Colicin E3-like ribonuclease domain-containing protein, from Photorhabdus, offers this antibody Fv a surface built mostly from strands and loops. N9 comes from a helix. G28, K29, D30, G31, Y32 and Y34 form one stretch, H47 to V57 another, and G60 to I68 a third, with Q45 and K70 close by. Charge is plentiful: K29, K49, K52, R62 and K70 are basic, while D30, E56 and D65 are acidic. Greasy patches at M61, P63, I64 and I68 lie among them. Every effect described below was computed, not measured: it rests on how a structure prediction model scores the interface.

Target sequence: MAAQVISSNGMIKDNRLTKLNNRDVYKGKDGYLYALDTQHGRFEQVHPKTGKHQGEVDMGMRPIDNSIDKSGSHDLKVK

Starting design, VH and VL: VH: EVQLQQSGPELVRPGASMKISCKASGYTFTDYFMNWVKQSHGKNLEWIGLIFPLYNAASYNQKFKGKATLTVDKSSSTAYMELLSLTSEDSAVYYCARTDLFYLDESSFDYWGQGTTLTVSS VL: QAVVTQESALTTSPGETVTLTCRSSTGAVDDDYIVNWVQEKPDHLFTGLIGGTSTRVPGVPARFSGSLIGDKAALTITGAQTEDEAIYFCALHYARVWVFGGGTKLTVL

In silico complex, binder last:
């Protein structure tokens, strides 16, 4: 299911950021970075410039309310 | 050459709903976020939310959830904002404003619509 | 939600350098924020000046520059012109949300 969402929304795996973060990182056509949360079937949405977690999106790419994790544990390295 | 043309001013009664349009031209509509902003008393700006037209995915300021609904019509390059259950506190000038993609051009509110004045009156 | 504070008014003269500031109630405006500056001229004419904290929107005169100074975002106009008389808003982006400041009325005499 996740692989089809990635393909149908034109999300492209970023090999540099994947290596930098030791997990699969995708670029969306909206400019955000995405990492799959397989446990909940969602994407962690991350700001491409700051690497800060912005919350989660569902499998329709819609933001999920009150899903931001300010602790930094879902942040991504971008430099 | 980028233009955001909004629908004209509206006078409505409390309790009604209404929809403001924002027609985009001069750029690829699906490549940019469309934002909506409320200006109260000719001064204060409040960000209502944005929509990414390609994904048809909207994100809202929590204050405006339940008040505003953002949609797009990709075929006409037009964004819409519907305001529900209007009260006098919704009287304001409303703007659409484009922001570019974060990773390409550093996010900026580069082009704005001309504004739509909404008056809610008994 | 954060409160974003700007000077309510500033006065300058043609040719002078003036700096407008933008502060957040949640703490220092640092690299975790995306800062925008927008100009409003009479009859609700809004134009973008600065995005990404320091990047001029194409077509914006070089006298406008954005930066971080101390714990605030700043818009500097180097060599102010009479046509720069306007209201200037900053907007801060954090966690999917934009918050606008109250605006600074710049008078050029």
């Amino acid at each position: 299911m996740a692989a089809q969402v990635i393909s149908s929304n034109g999300m492209i795996k970023d090999n540099r950021l994947t290596k930098l973060n030791n997990r699969d990182v995708y670029k969306g056509k909206d400019g955000y970075l995405y990492a799959l949360d397989t446990q909940h079937g969602r994407f962690e949405q991350v700001h491409p410039k700051t690497g800060k977690h912005q919350g989660e999106v569902d499998m329709g790419m819609r933001p999920i309310d009150n899903s931001i994790d300010k602790s930094g544990s879902h942040d991504l390295k971008v430099k | 050459e980028v233009q955001l043309q909004q629908s004209g001013p509206e006078l409505v009664r409390p309790g009604a709903s209404m929809k403001i349009s924002c027609k985009a031209s001069g750029y690829t509509f699906t490549d940019y976020f469309m934002n909506w902003v409320k200006q109260s008393h000719g001064k204060n700006l409040e960000w209502i939310g944005l929509i990414f037209p390609l994904y048809n995915a909207a994100s809202y300021n929590q204050k405006f959830k339940g008040k505003a609904t953002l949609t797009v019509d990709k075929s006409s390059s037009t964004a819409y904002m519907e305001l529900l259950s209007l009260t006098s506190e919704d009287s304001a000038v409303y703007y659409c404003a484009r922001t570019d993609l974060f990773y390409l051009d550093e996010s900026s509110f580069d082009y704005w619509g001309q504004g739509t004045t909404l008056t809610v009156s008994s | 939600q954060a409160v974003v504070t700007q000077e309510s008014a500033l006065t300058t003269s043609p040719g002078e350098t003036v700096t407008l500031t933008c502060r957040s109630s949640t703490g220092a405006v640092d690299d975790d924020y995306i800062v925008n500056w927008v100009q409003e001229k009479p009859d609700h004419l809004f134009t973008g000046l600065i995005g990404g904290t320091s990047t001029r929107v194409p077509g914006v005169p070089a006298r406008f520059s954005g930066s971080l100074i101390g714990d605030k975002a700043a818009l500097t106009i180097t060599g102010a012109q009479t046509e720069d008389e306007a209201i200037y808003f900053c907007a801060l982006h954090y966690a999917r949300v934009w918050v606008f400041g109250g605006g600074t009325k710049l008078t050029v005499l």

Residues are numbered sequentially along each chain, not by an antibody scheme. VH and VL mark the binder's residues; all others named belong to the target.

Problem: Step 1 applies VL I34V + VL R96T to the starting design. I34, in CDR-L1, only grazes H47. R96, in CDR-L3, is far busier: its side chain hydrogen-bonds to Q45 and to the backbone of Q54 and E56, its own backbone bonds to Q54, and it lies against Q54, G55 and P63. After I34V + R96T, how well does this binder bind?

Solution: Probably much less well than before. The model no longer settles on a placement for the complex, so there are no new contacts to read. Threonine is short and uncharged, and probably cannot replace arginine's reach, though the pair of swaps leaves the blame unassigned. The starting design stays the best design so far.

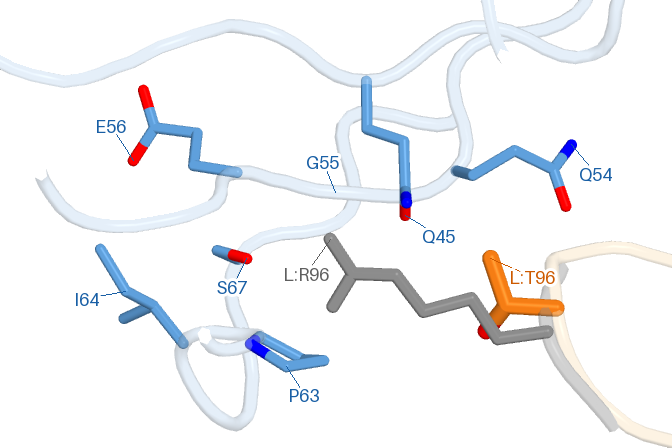
VL R96T laid onto the earlier design's pose, with the old side chain in gray, the new one in orange and target residues, among them Q45, Q54, E56 and P63, in blue. In every panel, a dashed line is a polar contact in that particular model; some don't hold up in repeat predictions, and the text doesn't count them.

Problem: Step 2 takes the starting design again and makes VH A57M + VL Y94Q + VL R96Y. A57, in CDR-H2, just brushes M61; Y94, in CDR-L3, has no lasting target contact; R96 has the bonds described above. Would the A57M + Y94Q + R96Y variant bind the target weaker than the best design so far, or stronger?

Solution: Much weaker, most likely. Again the predicted complex has no dependable arrangement. Tyrosine is large and can hydrogen-bond, but it lacks arginine's positive charge, which may matter here. Three swaps came together, so none can be singled out. Nothing is carried forward.

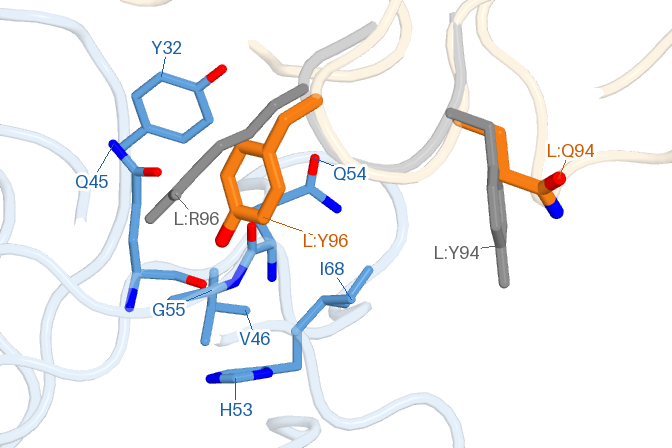
VL R96Y and VL Y94Q laid onto the earlier design's pose, near target residues Y32, Q45, Q54 and I68.

Problem: Step 3 makes VH F33H + VL A95L, still on the starting design. F33, in CDR-H1, rests on D30. A95, in CDR-L3, offers only a backbone hydrogen bond to Q54. Say whether F33H + A95L raises binding.

Solution: It does, by a large predicted margin, and both swaps are carried forward. H33 still rests on D30, while L95 now lies against Q54 and I68. VH A57 gains R62, though VH Y55 loses its bond to the backbone of N9 and VH L101 leaves D30. A greasy leucine beside I68 is a plausible help, but the two swaps were not tested apart.

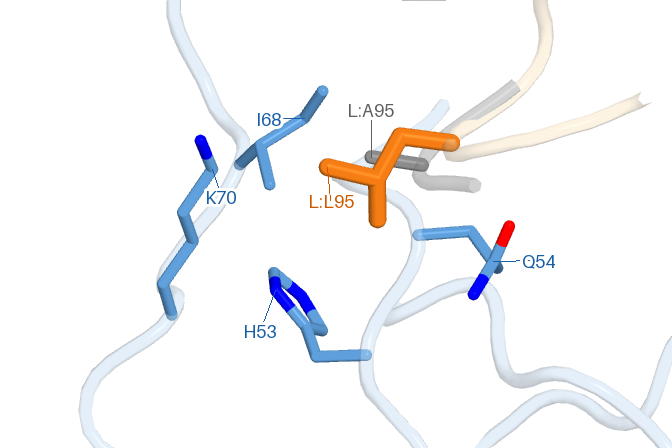
VL A95L near target residues H53, Q54, I68 and K70.

Problem: Step 4 adds VL T55N to the best design so far, which now carries H33 and L95. T55, in CDR-L2, has no steady contact with the target. Suppose T55N were present. Would this binder become a poorer binder of the target?

Solution: Yes, a poorer one, by prediction. N55 touches nothing on the target either. The one listed change is distant: VH H33 no longer rests on D30. That does not show how a swap in CDR-L2 does its harm, so the cause stays open. T55 is kept.

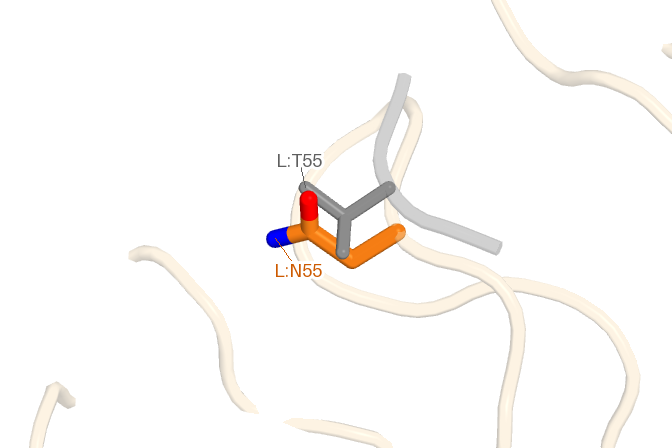
VL T55N, with no target residue close enough to be drawn.

Problem: Step 5 makes VH A57M + VH L101Y + VL I34V. A57 now touches M61 and R62. L101, in CDR-H3, and I34 have no steady target contact. Does the A57M + L101Y + I34V variant show enhanced affinity over the best design so far?

Solution: No, greatly diminished, according to the model. Yet the contacts look respectable: M57 meets M61 and P63, Y101 reaches K29 and D30, V34 grazes H47 and K49, and VH Y55 regains its bond to the backbone of N9. The contact list therefore doesn't explain the drop, and no single swap can be blamed. All three are dropped.

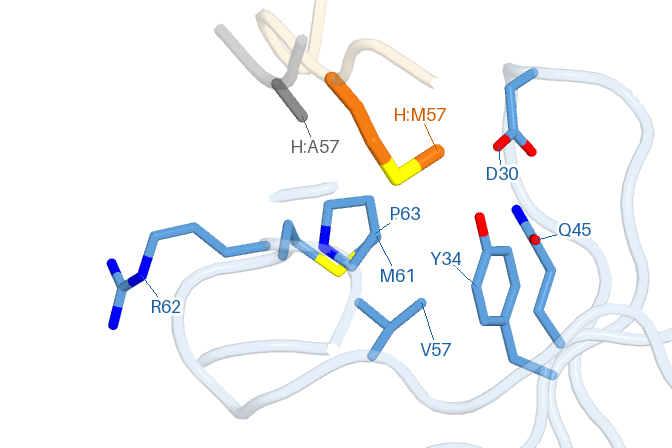
VH A57M near target residues D30, M61, R62 and P63.

Problem: Step 6 makes VH H33L + VH D110K + VL D31E. H33 rests on D30; D110, late in CDR-H3, touches nothing on the target; D31, in CDR-L1, grazes T50. After H33L + D110K + D31E, how well does this binder bind?

Solution: Probably better than before, and all three swaps are carried forward. L33 gives up D30 and K110 makes no target contact, but E31 lies against T50 and its backbone bonds to H47. In CDR-H3, L101 returns to D30, the backbone of F102 pairs with that of D30, and Y103 reaches Y32. Glutamate's extra length may help it meet T50, but the credit is shared among three swaps.

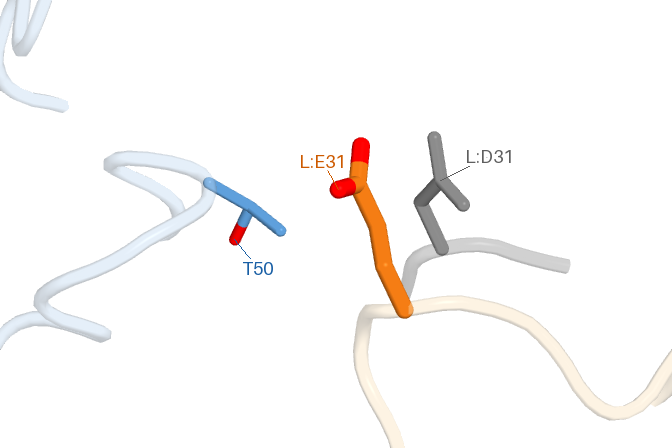
VL D31E near target residue T50.

Problem: Step 7 makes one swap, VL Y94H, on the best design so far, which now has L33 and K110 in VH and E31 and L95 in VL. Y94 has no steady target contact. Would the Y94H variant bind the target weaker than the best design so far, or stronger?

Solution: Much weaker, most likely. H94 makes no target contact either, so the interface offers no direct explanation. One inference is that the larger tyrosine ring supports CDR-L3 from within the binder, where L95 and R96 are its neighbors. Y94 stays.

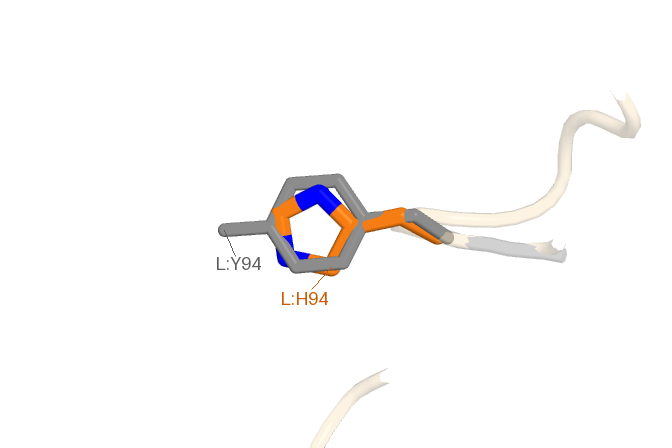
VL Y94H, with no target residue close enough to be drawn.

Problem: Step 8 makes VH F52L + VH A57V + VL R96I. F52, in CDR-H2, covers K29 and D30, and A57 touches M61. R96 bonds to Q45, S67 and the backbone of Q54, E56 and I64, and lies against Q54, G55 and P63. Say whether F52L + A57V + R96I raises binding.

Solution: It doesn't; it is predicted to lower it severely. The model finds no dependable placement. Isoleucine can neither hydrogen-bond through its side chain nor carry charge, so R96I plausibly costs a good deal, but the other two swaps may contribute. None is kept.

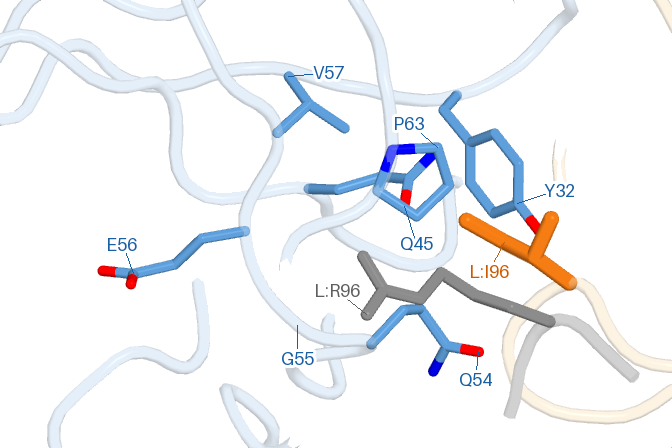
VL R96I laid onto the earlier design's pose, near target residues Q45, Q54, G55, E56 and P63.

Problem: Step 9 makes VH Y55K + VH S59T + VL L95Q. Y55, in CDR-H2, lies against N9, K29, D30 and M61 and bonds to the backbone of K29. S59, also in CDR-H2, touches P63, and L95 covers Q54 and I68. Suppose Y55K + S59T + L95Q were present. Would this binder become a poorer binder of the target?

Solution: Yes, a far poorer one, by prediction, with no reliable pose left to inspect. Lysine at 55 would bring positive charge near the target's own K29, a plausible handicap. Still, the three swaps can't be separated, and the best design so far is unchanged.

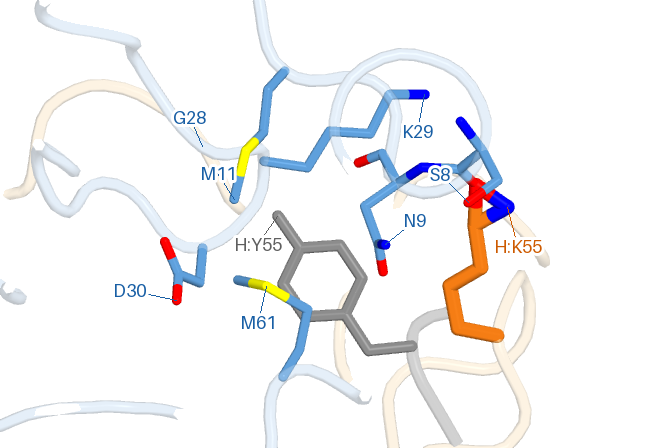
VH Y55K near target residues N9, K29, D30 and M61.

Problem: Step 10 tests VH F52K alone. F52 lies over K29 and D30. Does the F52K variant show enhanced affinity over the best design so far?

Solution: No, greatly diminished, the model suggests. K52 does form a salt bridge with D30, and Y55 regains the backbone of N9, but Y55 leaves K29 and Y103 leaves both Y32 and H47. Probably one new charge pair doesn't repay the loss of a broad aromatic ring. F52 is retained.

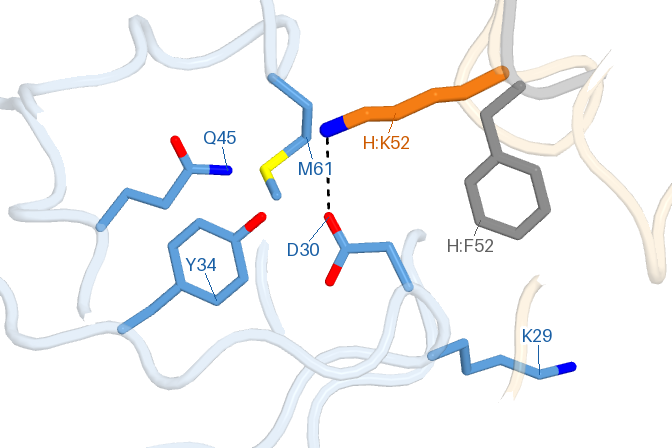
VH F52K near target residues K29, D30, Y34 and M61.

Problem: Step 11 tests VH L104S alone. L104 lies in CDR-H3, next to Y103, and has no steady target contact. After L104S, how well does this binder bind?

Solution: Probably better than before, and S104 is carried forward. It makes no target contact either, so the contacts don't account for the gain. Perhaps a small polar side chain suits this spot in the loop better than a greasy one, but that is only a guess.

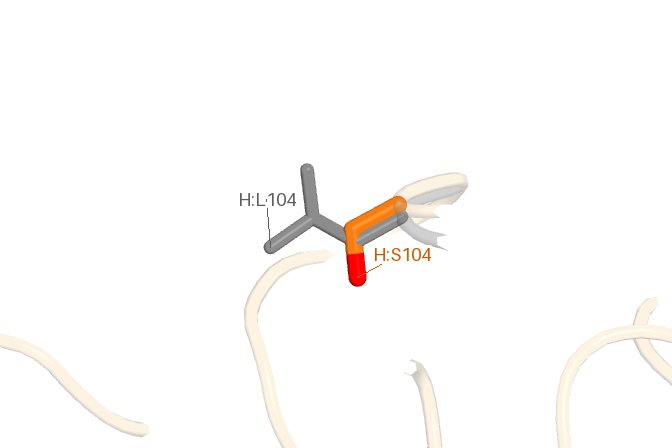
VH L104S, with no target residue close enough to be drawn.

Problem: Step 12 tests VL L95V on the best design so far, now including S104. L95 lies against Q54 and I68. Would the L95V variant bind the target weaker than the best design so far, or stronger?

Solution: Much weaker, most likely. V95 keeps I68 but loses Q54, and the backbone bond from VH Y103 to K49 disappears as well. Valine is greasy too, but smaller, so it probably fills this spot less well. L95 remains.

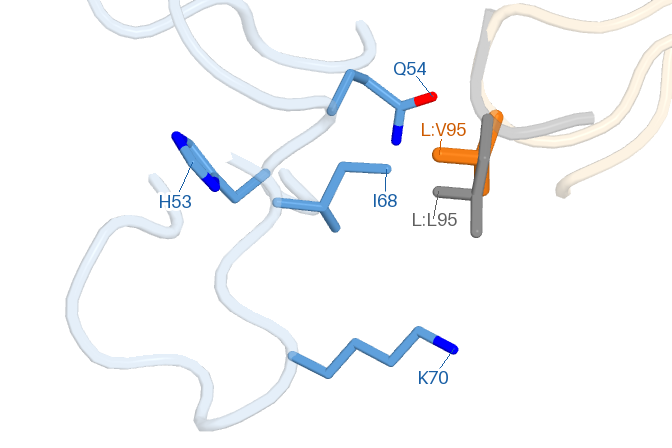
VL L95V near target residues H53, Q54, I68 and K70.

Problem: Step 13 makes VH L54I + VL R96N. L54, in CDR-H2, lies against K29. R96 bonds to Q45 and to the backbone of Q54, E56 and I64, and lies against Q54, G55 and P63. Say whether L54I + R96N raises binding.

Solution: It doesn't; it is predicted to lower it sharply, and the model has no settled pose. Asparagine is polar but shorter than arginine and uncharged, so polarity alone may not be enough at 96. L54I could share the blame. Neither swap is kept.

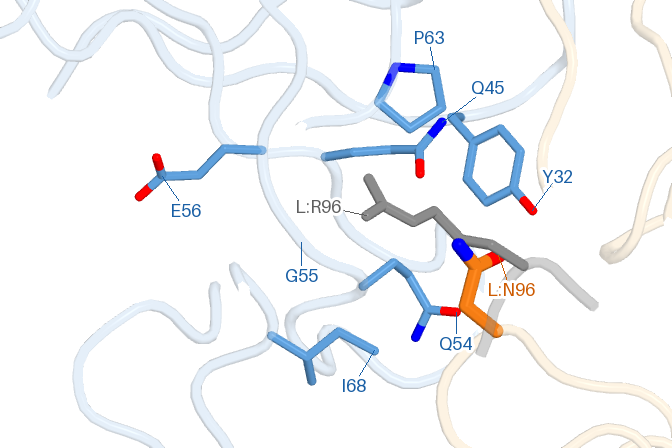
VL R96N near target residues Q45, Q54, G55, E56 and P63.

Problem: Step 14 tests VL R96T by itself, on the current best. R96 has the same contacts as in the previous step. Suppose R96T were present. Would this binder become a poorer binder of the target?

Solution: Yes, a far poorer one, by prediction. The confident pose is lost, and this time a single swap is responsible. Threonine keeps a hydroxyl but loses arginine's length and charge, which is the likely reason. R96 stays.

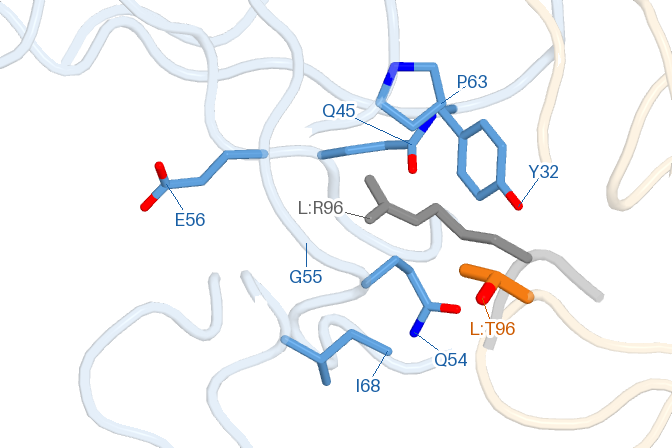
VL R96T near target residues Q45, Q54, G55, E56 and P63.

Problem: Step 15 makes VH A57G + VL D32Y. A57 touches M61 and R62. D32, in CDR-L1, forms a salt bridge with K52, lies against it, and hydrogen-bonds to T50. Does the A57G + D32Y variant show enhanced affinity over the best design so far?

Solution: No, greatly diminished, in the model's estimate, again without a trustworthy pose. Tyrosine has no negative charge to pair with K52, a likely cost, but glycine at 57 also removes a side chain from the interface. The swaps weren't separated, and neither is adopted.

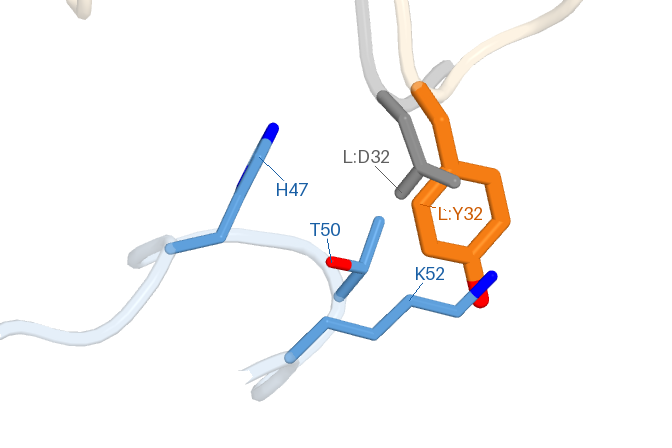
VL D32Y laid onto the earlier design's pose, near target residues H47, T50 and K52.

Problem: Step 16 makes three CDR-H2 swaps, VH L54F + VH Y55W + VH A58I. L54 lies against K29. Y55 touches N9, D30 and M61 and bonds to the backbone of K29 and D30. A58 grazes P63. After L54F + Y55W + A58I, how well does this binder bind?

Solution: Probably less well than before. F54 adds N9, and W55 spreads over N9, G28, K29, D30, Y34 and M61 while bonding to N9. I58 still only grazes P63. Meanwhile S59 leaves P63, Y103 loses its backbone bond to K49, and VH D105 loses its salt bridge with K49. Those losses may outweigh the added bulk, though no one swap can be held responsible. The best design so far stands.

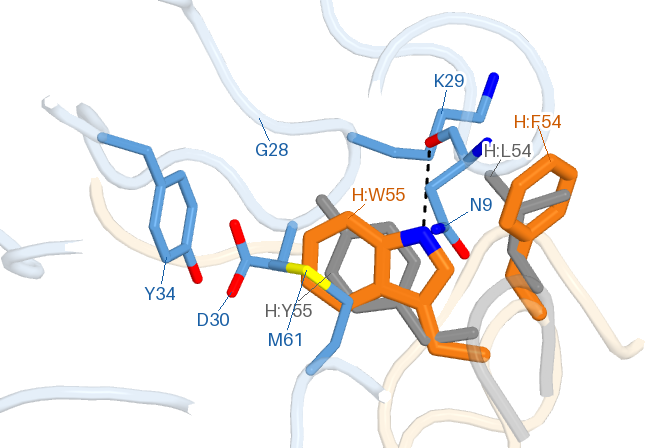
VH Y55W and VH L54F near target residues N9, G28, K29, D30, Y34 and M61.

Problem: Step 17 tests VH Y55I alone. Y55 has the contacts given in the previous step. Would the Y55I variant bind the target weaker than the best design so far, or stronger?

Solution: Weaker, most likely. I55 keeps N9 and M61 but loses D30 and both backbone bonds, and Y103 again loses its bond to K49. Isoleucine's side chain cannot hydrogen-bond, which probably explains part of the drop. Y55 is kept.

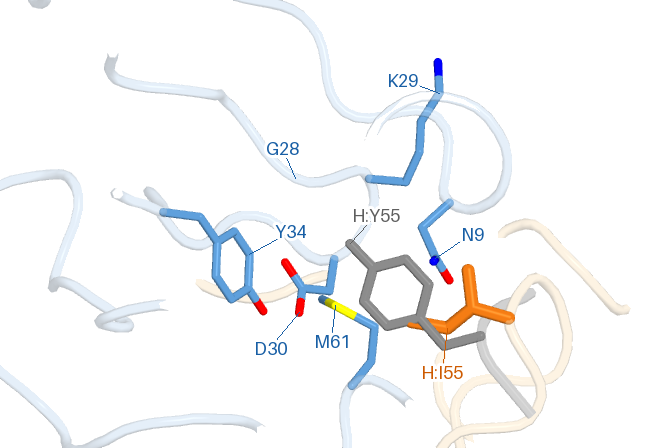
VH Y55I near target residues N9, K29, D30, Y34 and M61.

The overall best is therefore the design from step 11. It differs from the start by F33L, L104S and D110K in VH and by D31E and A95L in VL, and it is predicted to bind far better than the start.

Best design, VH and VL: VH: EVQLQQSGPELVRPGASMKISCKASGYTFTDYLMNWVKQSHGKNLEWIGLIFPLYNAASYNQKFKGKATLTVDKSSSTAYMELLSLTSEDSAVYYCARTDLFYSDESSFKYWGQGTTLTVSS VL: QAVVTQESALTTSPGETVTLTCRSSTGAVDEDYIVNWVQEKPDHLFTGLIGGTSTRVPGVPARFSGSLIGDKAALTITGAQTEDEAIYFCALHYLRVWVFGGGTKLTVL

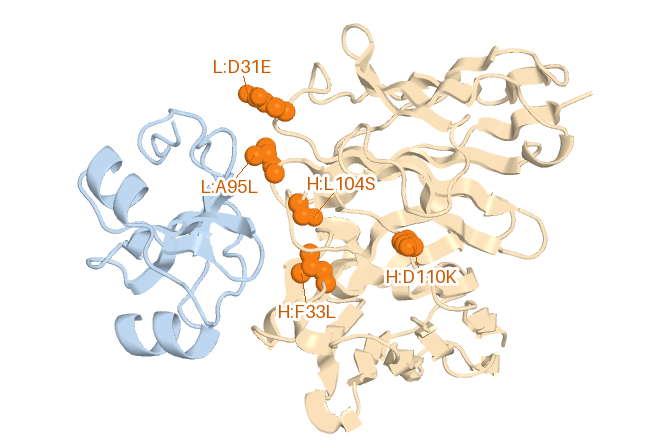
The whole final complex, with the target in pale blue, the binder in pale orange and the side chains that differ from the start as orange spheres.

What does this target want from a binder? The predictions favor arginine at VL 96 most clearly, reaching Q45 and the backbone of Q54, E56 and I64. Threonine alone loses the pose, and tyrosine, isoleucine and asparagine fail in company. Beside it, VL 95 favors leucine against Q54 and I68; valine alone is much worse. VL Y94 is worth keeping although it touches nothing.

In CDR-H2, an aromatic ring at VH 52 is favored over K29 and D30, and lysine is a poor substitute despite its salt bridge. Tyrosine is favored at VH 55, where it combines packing with hydrogen bonds; isoleucine alone is worse, while lysine and tryptophan were tried only alongside other swaps. Small A57 is a sensible default, since every variant carrying a replacement fell far behind, but none isolated that position.

Opposite charges also belong in the plan: VH K65 with D65, VH D105 with K49, and VL D32 with K52. Only D32 was changed, and never alone, so its importance is likely, not settled. Serine at VH 104 is favored for reasons the contacts don't show. Above all, avoid trading R96 for anything shorter or uncharged, and don't assume that more contacts mean a better predicted binder: steps 5 and 16 both suggest otherwise.